Researcher: The target is bacterial small ribosomal subunit protein uS5: MQKERPEFDQYIADLARVTRVTKGGKQLSFRACVLIGDRKGRVGYGTQKGKDVQIAVEKAVSQARKQIIVVPIIHDTIPHRVESKFKAAKVMLKPAPKGSGIIAGSVVRTVLEFAGVPNASGKILGKSNNKIANIKATFAALQSFKPSAIRKMQAWTKQGKEKTDGKLNDEKKDKTTDTRVSELPGGDVAMENPKKLKSKKATKQSEQKNV

The starting binder is a nanobody, numbered sequentially along its chain: QVQLVESGGGLVQAGGSLRLSCAASGNIYRIYAAGWYRQTPGSQRELVATIEGFSSNGAGNTNYVDSVKGRFTISGDNAKNTVYLQMSSLKPEDTAVYYCNLIATILDSGDMRSYWGQGTQVTVSS

How does it sit?

Modeller: All structures and binding effects here come from prediction, not laboratory measurement. The binder's CDR3 runs along the target strand from Gln10 to Ile12, where binder Met112 makes a backbone hydrogen bond. Binder Ala33, Tyr37, Leu47, Thr50, Asn63, Asn101 and Ile103 surround target Asp52 and the helix following it.

Researcher: Is serine 114 to tyrosine expected to increase affinity?

Modeller: No, a large decrease is expected. Binder Ser114 hydrogen-bonds to target Gln10, whereas the variant has no reliable placement. The ring may be too bulky there.

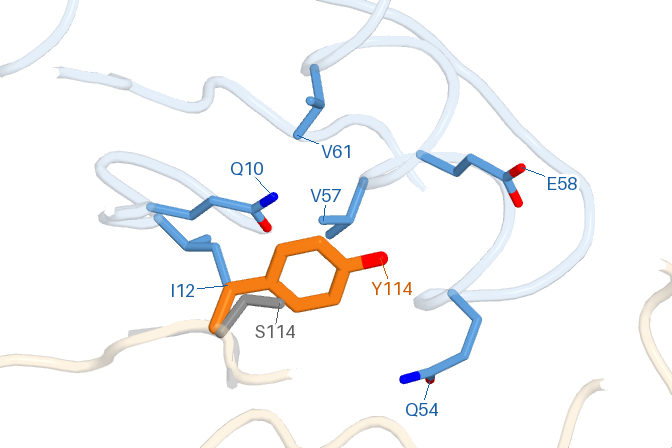
Serine 114 to tyrosine, overlaid on the reference pose near target Gln10 and Ile12, with the old side chain gray, the new orange and target residues blue. Here and below, any dashes link polar atoms that lie close in one sampled model; only those that persist from model to model count as bonds in the text.

Researcher: Does tyrosine 32 to phenylalanine make a weaker or stronger partner?

Modeller: Weaker, by prediction. Binder Tyr32 rests against target Leu15, and without its hydroxyl the pose becomes uncertain. That contact doesn't explain why.

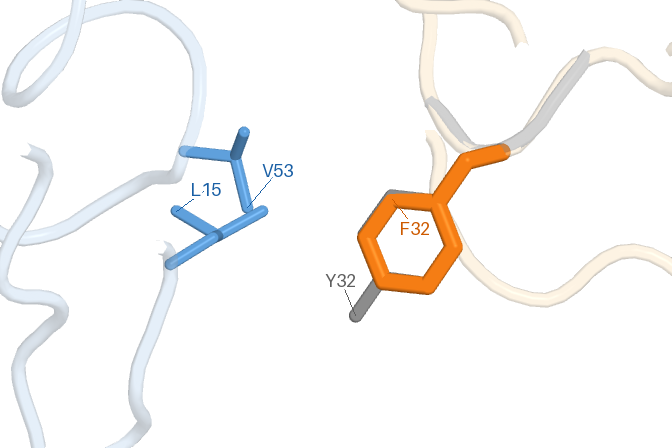
Tyrosine 32 to phenylalanine, overlaid on the reference pose near target Leu15 and Val53.

Researcher: With alanine 34 to leucine and threonine 50 to arginine, is binding tighter or looser?

Modeller: Far looser in the model, with no dependable pose. Binder Ala34 only grazes target Gln54, while binder Thr50 hydrogen-bonds to target Asp52. Arginine may be too long to reproduce that bond, but either replacement could be responsible.

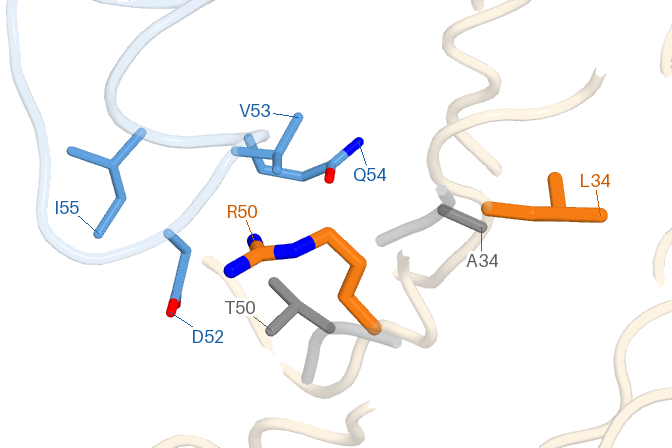
Alanine 34 to leucine and threonine 50 to arginine, overlaid on the reference pose near target Asp52 and Gln54.

Researcher: Would alanine 33 to isoleucine compromise the hold?

Modeller: Yes, a severe loss is predicted. Binder Ala33 sits against target Val53, and the variant cannot be placed confidently, suggesting little room beyond a methyl group.

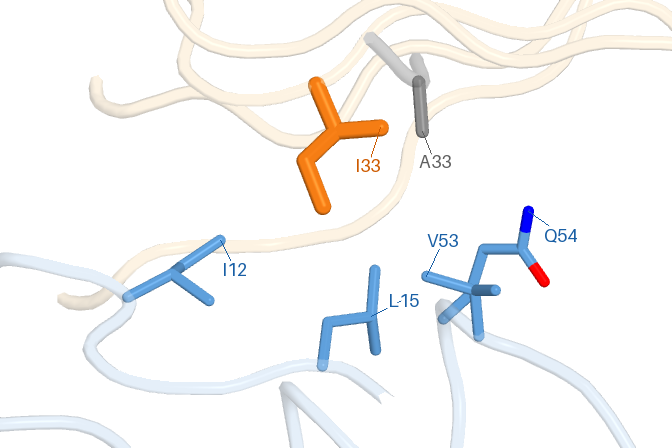
Alanine 33 to isoleucine, near target Leu15 and Val53.

Researcher: How would you classify the effect of isoleucine 103 to leucine?

Modeller: Predicted binding is greatly decreased. Binder Ile103 touches both target Ile12 and Val57, linking strand and helix. Leucine is similarly hydrophobic yet leaves the pose unresolved, so the branching probably matters.

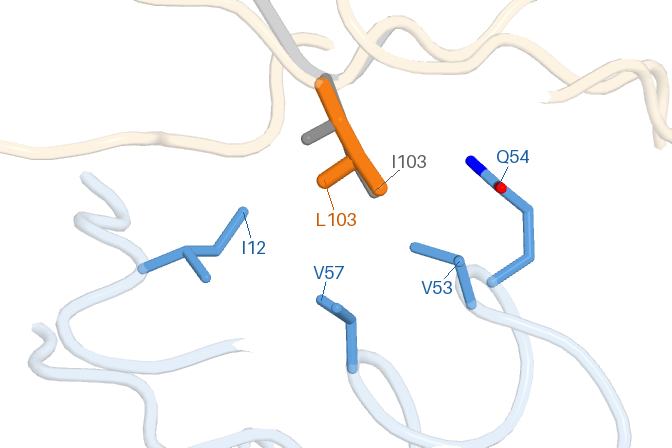
Isoleucine 103 to leucine, overlaid on the reference pose near target Ile12 and Val57.

Researcher: Should glutamate 52 to isoleucine with isoleucine 103 to lysine increase affinity?

Modeller: No, a large decrease is expected, and no convincing pose emerges. Binder Glu52 forms a salt bridge with target Arg17, which isoleucine cannot do, while lysine brings charge to the hydrophobic spot by target Ile12 and Val57. This round cannot separate the two.

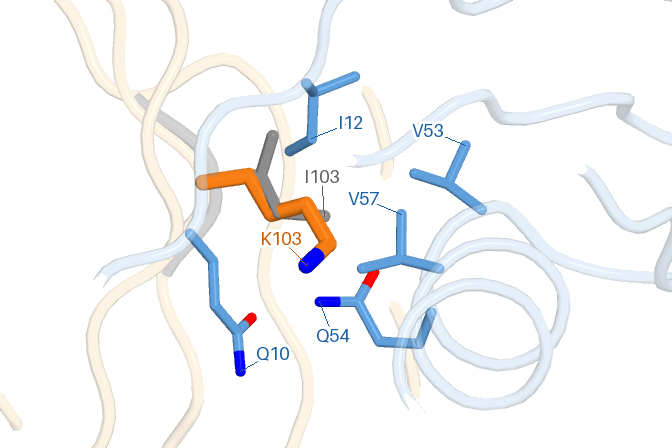
Isoleucine 103 to lysine, overlaid on the reference pose near target Ile12 and Val57.

Researcher: Is the asparagine 101 to leucine variant weaker or stronger?

Modeller: Much weaker, as modelled, and its placement is doubtful. Binder Asn101 hydrogen-bonds to target Gln54, and leucine's lack of a polar group is a plausible cause.

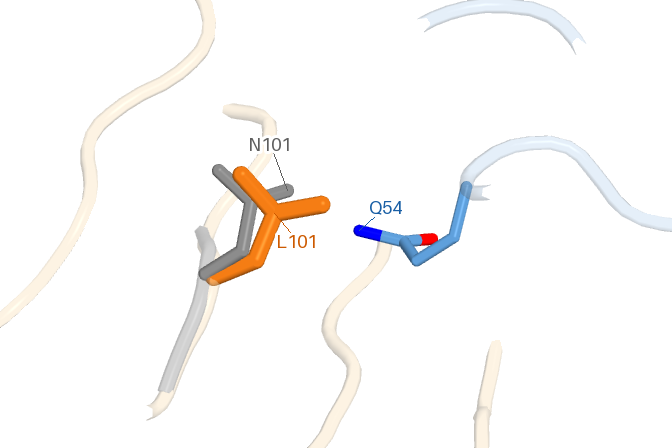
Asparagine 101 to leucine, overlaid on the reference pose near target Gln54.

Researcher: Does alanine 34 to leucine with arginine 113 to histidine tighten or loosen binding?

Modeller: It is predicted to loosen greatly. Binder Arg113 lies on target Tyr11, close to the likewise positive target Arg39. Histidine should ease that repulsion, but the variant has no trustworthy pose, and binder Leu34 may be responsible. The starting design remains the reference.

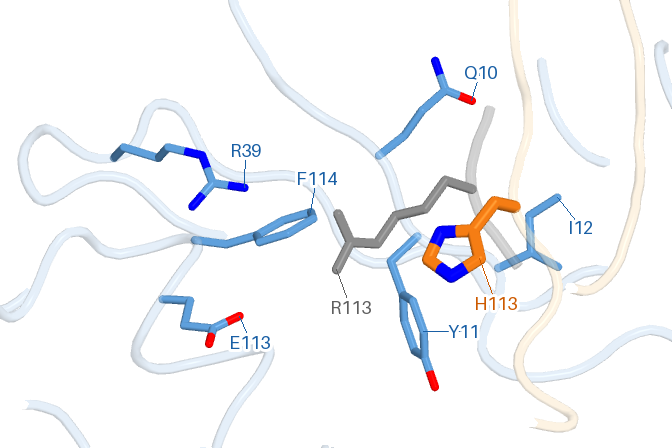
Arginine 113 to histidine, near target Tyr11 and Arg39.

Researcher: Would alanine 34 to tyrosine compromise the hold?

Modeller: Unlikely; the predicted hold tightens, and this becomes the reference. Like alanine, binder Tyr34 only brushes target Gln54, but the pose shifts. Binder Glu52 gains a hydrogen bond to the backbone of target Val53 and meets target Asp52 despite their like charges. Binder Asn63 and Ile103 lose packing against target Asp52 and Ile12, respectively. The benefit seems indirect.

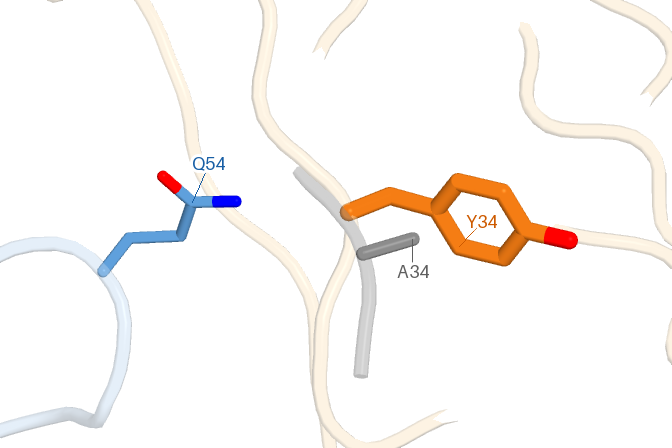
Alanine 34 to tyrosine, near target Gln54.

Researcher: Classify tyrosine 32 to phenylalanine together with serine 114 to alanine.

Modeller: Computed binding is increased, and both carry forward. Binder Phe32 still contacts target Leu15. Binder Ala114 bonds backbone to backbone with target Gln10, replacing serine's hydrogen bond. Binder Ile103 trades target Gln54 for Ile12, and binder Arg113 gains packing on target Tyr11. Phenylalanine alone was unfavorable earlier, but in another background, so neither replacement gets sole credit.

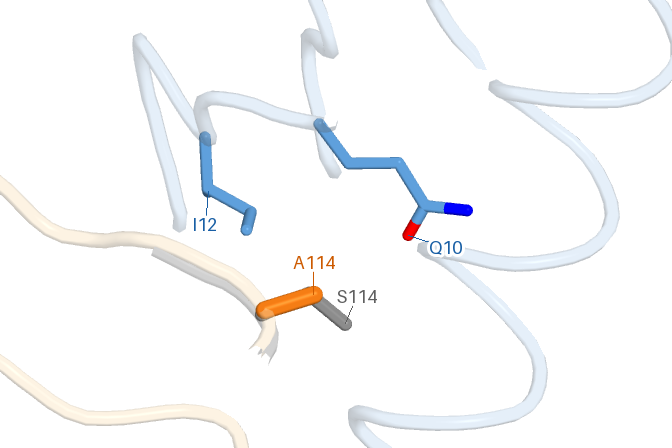
Serine 114 to alanine, near target Gln10 and Ile12.

Researcher: Is tyrosine 34 to alanine expected to raise affinity?

Modeller: No, a decrease is expected, so tyrosine stays. Either residue scarcely reaches target Gln54, but the pose moves: binder Gln39 loses a hydrogen bond to target Glu4, and binder Glu52 leaves target Asp52. This suggests the ring helps position the binder.

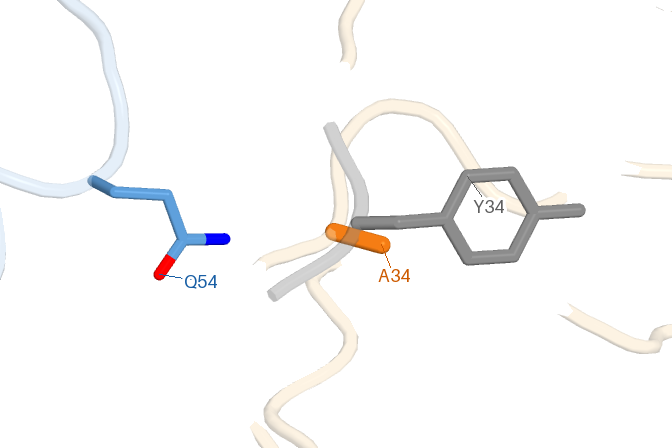
Tyrosine 34 to alanine, near target Gln54.

Researcher: Does aspartate 111 to arginine give a weaker or stronger partner?

Modeller: Far weaker, the prediction says. Binder Asp111 leans on target Tyr11, while the variant finds no credible pose. Either added length or reversed charge could be the cause.

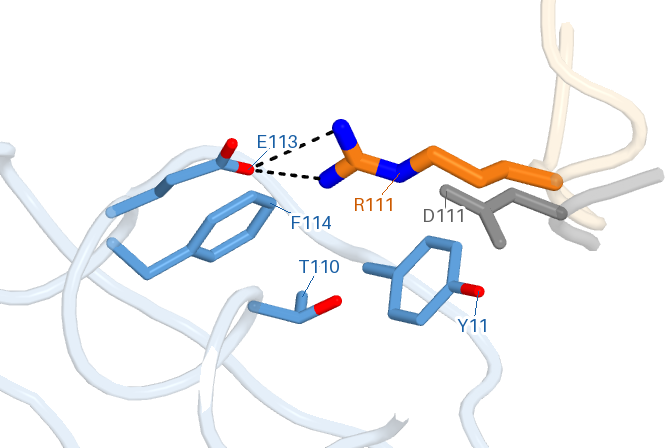
Aspartate 111 to arginine, near target Tyr11 and Glu113.

Researcher: Does the glutamate 52 to aspartate variant bind more tightly or more loosely?

Modeller: Neither; modelled binding is about the same, and the reference keeps glutamate. The shorter side chain loses packing against target Asp52 and Val53, but retains the nearby like charge and the hydrogen bond to the Val53 backbone. That packing seems dispensable.

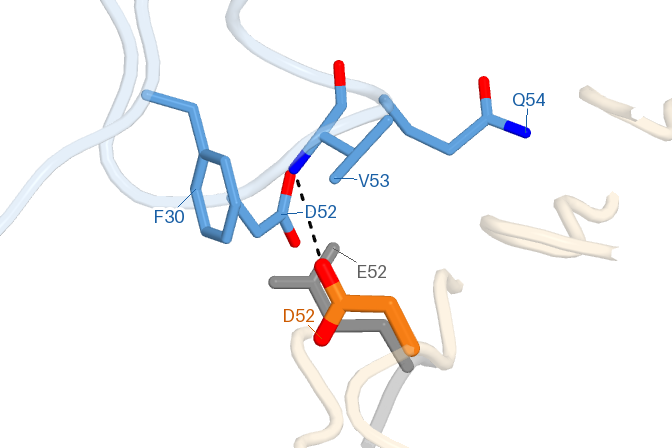
Glutamate 52 to aspartate, near target Asp52 and Val53.

Researcher: Would arginine 113 to tyrosine compromise the hold?

Modeller: Unlikely; a tighter hold is predicted, making this the reference. Binder Tyr113 keeps arginine's contacts with target Tyr11 and Phe114 without placing a positive charge beside target Arg39, which probably helps. As the pose shifts, binder Tyr37 packs against target Glu58, and binder Arg45 forms a salt bridge with that glutamate. Binder Ile103 exchanges target Ile12 for Gln54, and binder Gln39 loses its bond to target Glu4.

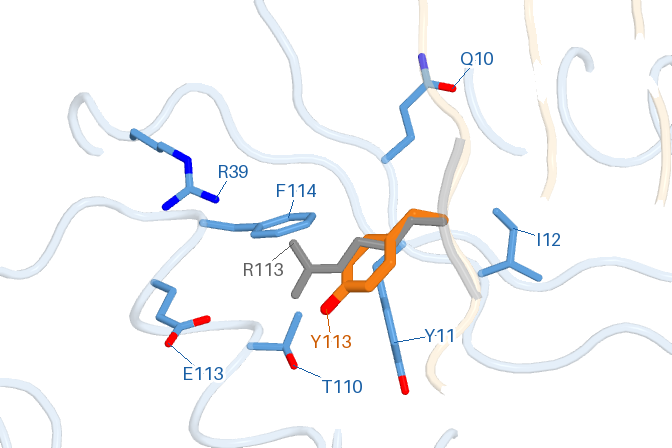
Arginine 113 to tyrosine, near target Tyr11, Arg39 and Phe114.

Researcher: Is binding increased, decreased or unchanged by tyrosine 34 to leucine?

Modeller: Sharply decreased, by prediction. Leucine also just skims target Gln54, but the binder shifts. Its Ile103 regains target Ile12, while its Tyr37 and Arg45 lose target Glu58. Hydrophobic bulk alone apparently cannot substitute for tyrosine.

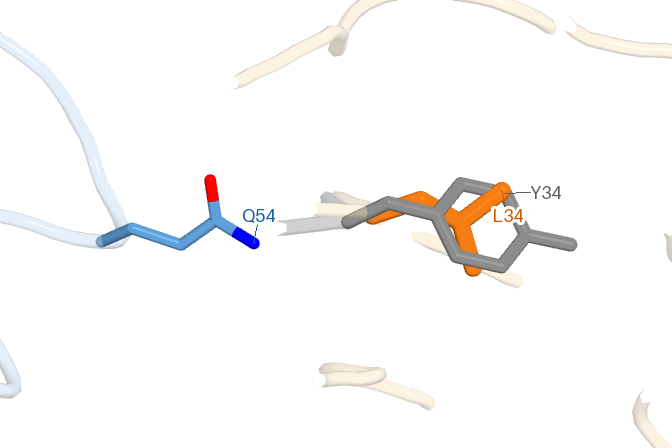
Tyrosine 34 to leucine, near target Gln54.

Researcher: Should glycine 35 to glutamate with tyrosine 113 to aspartate increase affinity?

Modeller: No, a large decrease is expected, with no reliable pose. Binder Gly35 hardly meets target Gln54, and glutamate may crowd that space. Aspartate removes the ring lying against target Tyr11 and Phe114. This round isolates neither effect.

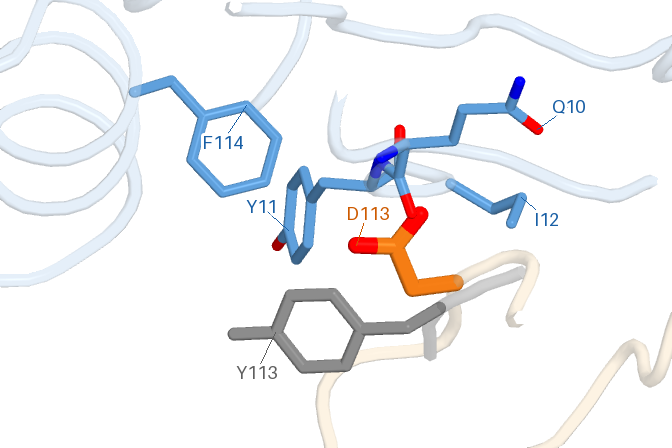
Tyrosine 113 to aspartate, overlaid on the reference pose near target Tyr11 and Phe114.

Researcher: Which design is best overall?

Modeller: The one combining tyrosine 32 to phenylalanine, alanine 34 to tyrosine, arginine 113 to tyrosine and serine 114 to alanine. Its interface is confidently modelled, and it is predicted to bind far better than the start: QVQLVESGGGLVQAGGSLRLSCAASGNIYRIFAYGWYRQTPGSQRELVATIEGFSSNGAGNTNYVDSVKGRFTISGDNAKNTVYLQMSSLKPEDTAVYYCNLIATILDSGDMYAYWGQGTQVTVSS

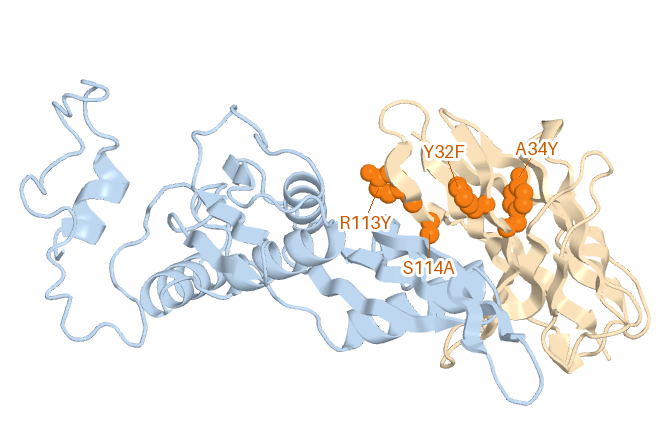
The final complex, with the target pale blue, the binder pale orange and side chains differing from the start as orange spheres.

Researcher: What does this target want from a binder?

Modeller: Along the target strand, the predictions favor backbone pairing through binder Met112 and a small Ala114, with Asp111 retained and an uncharged aromatic, Tyr113, against target Tyr11 and Phe114.

Around the target helix, they favor a small binder Ala33, a beta-branched Ile103 and a polar Asn101, with Tyr34 apparently setting the pose. Either acidic residue serves at binder position 52. In the best model, binder Thr50 and Asn63 hydrogen-bond to target Asp52, and binder Arg45 pairs with target Glu58.

They disfavor bulk at binder positions 33 and 114, leucine at 34, 101 or 103, and arginine at 111.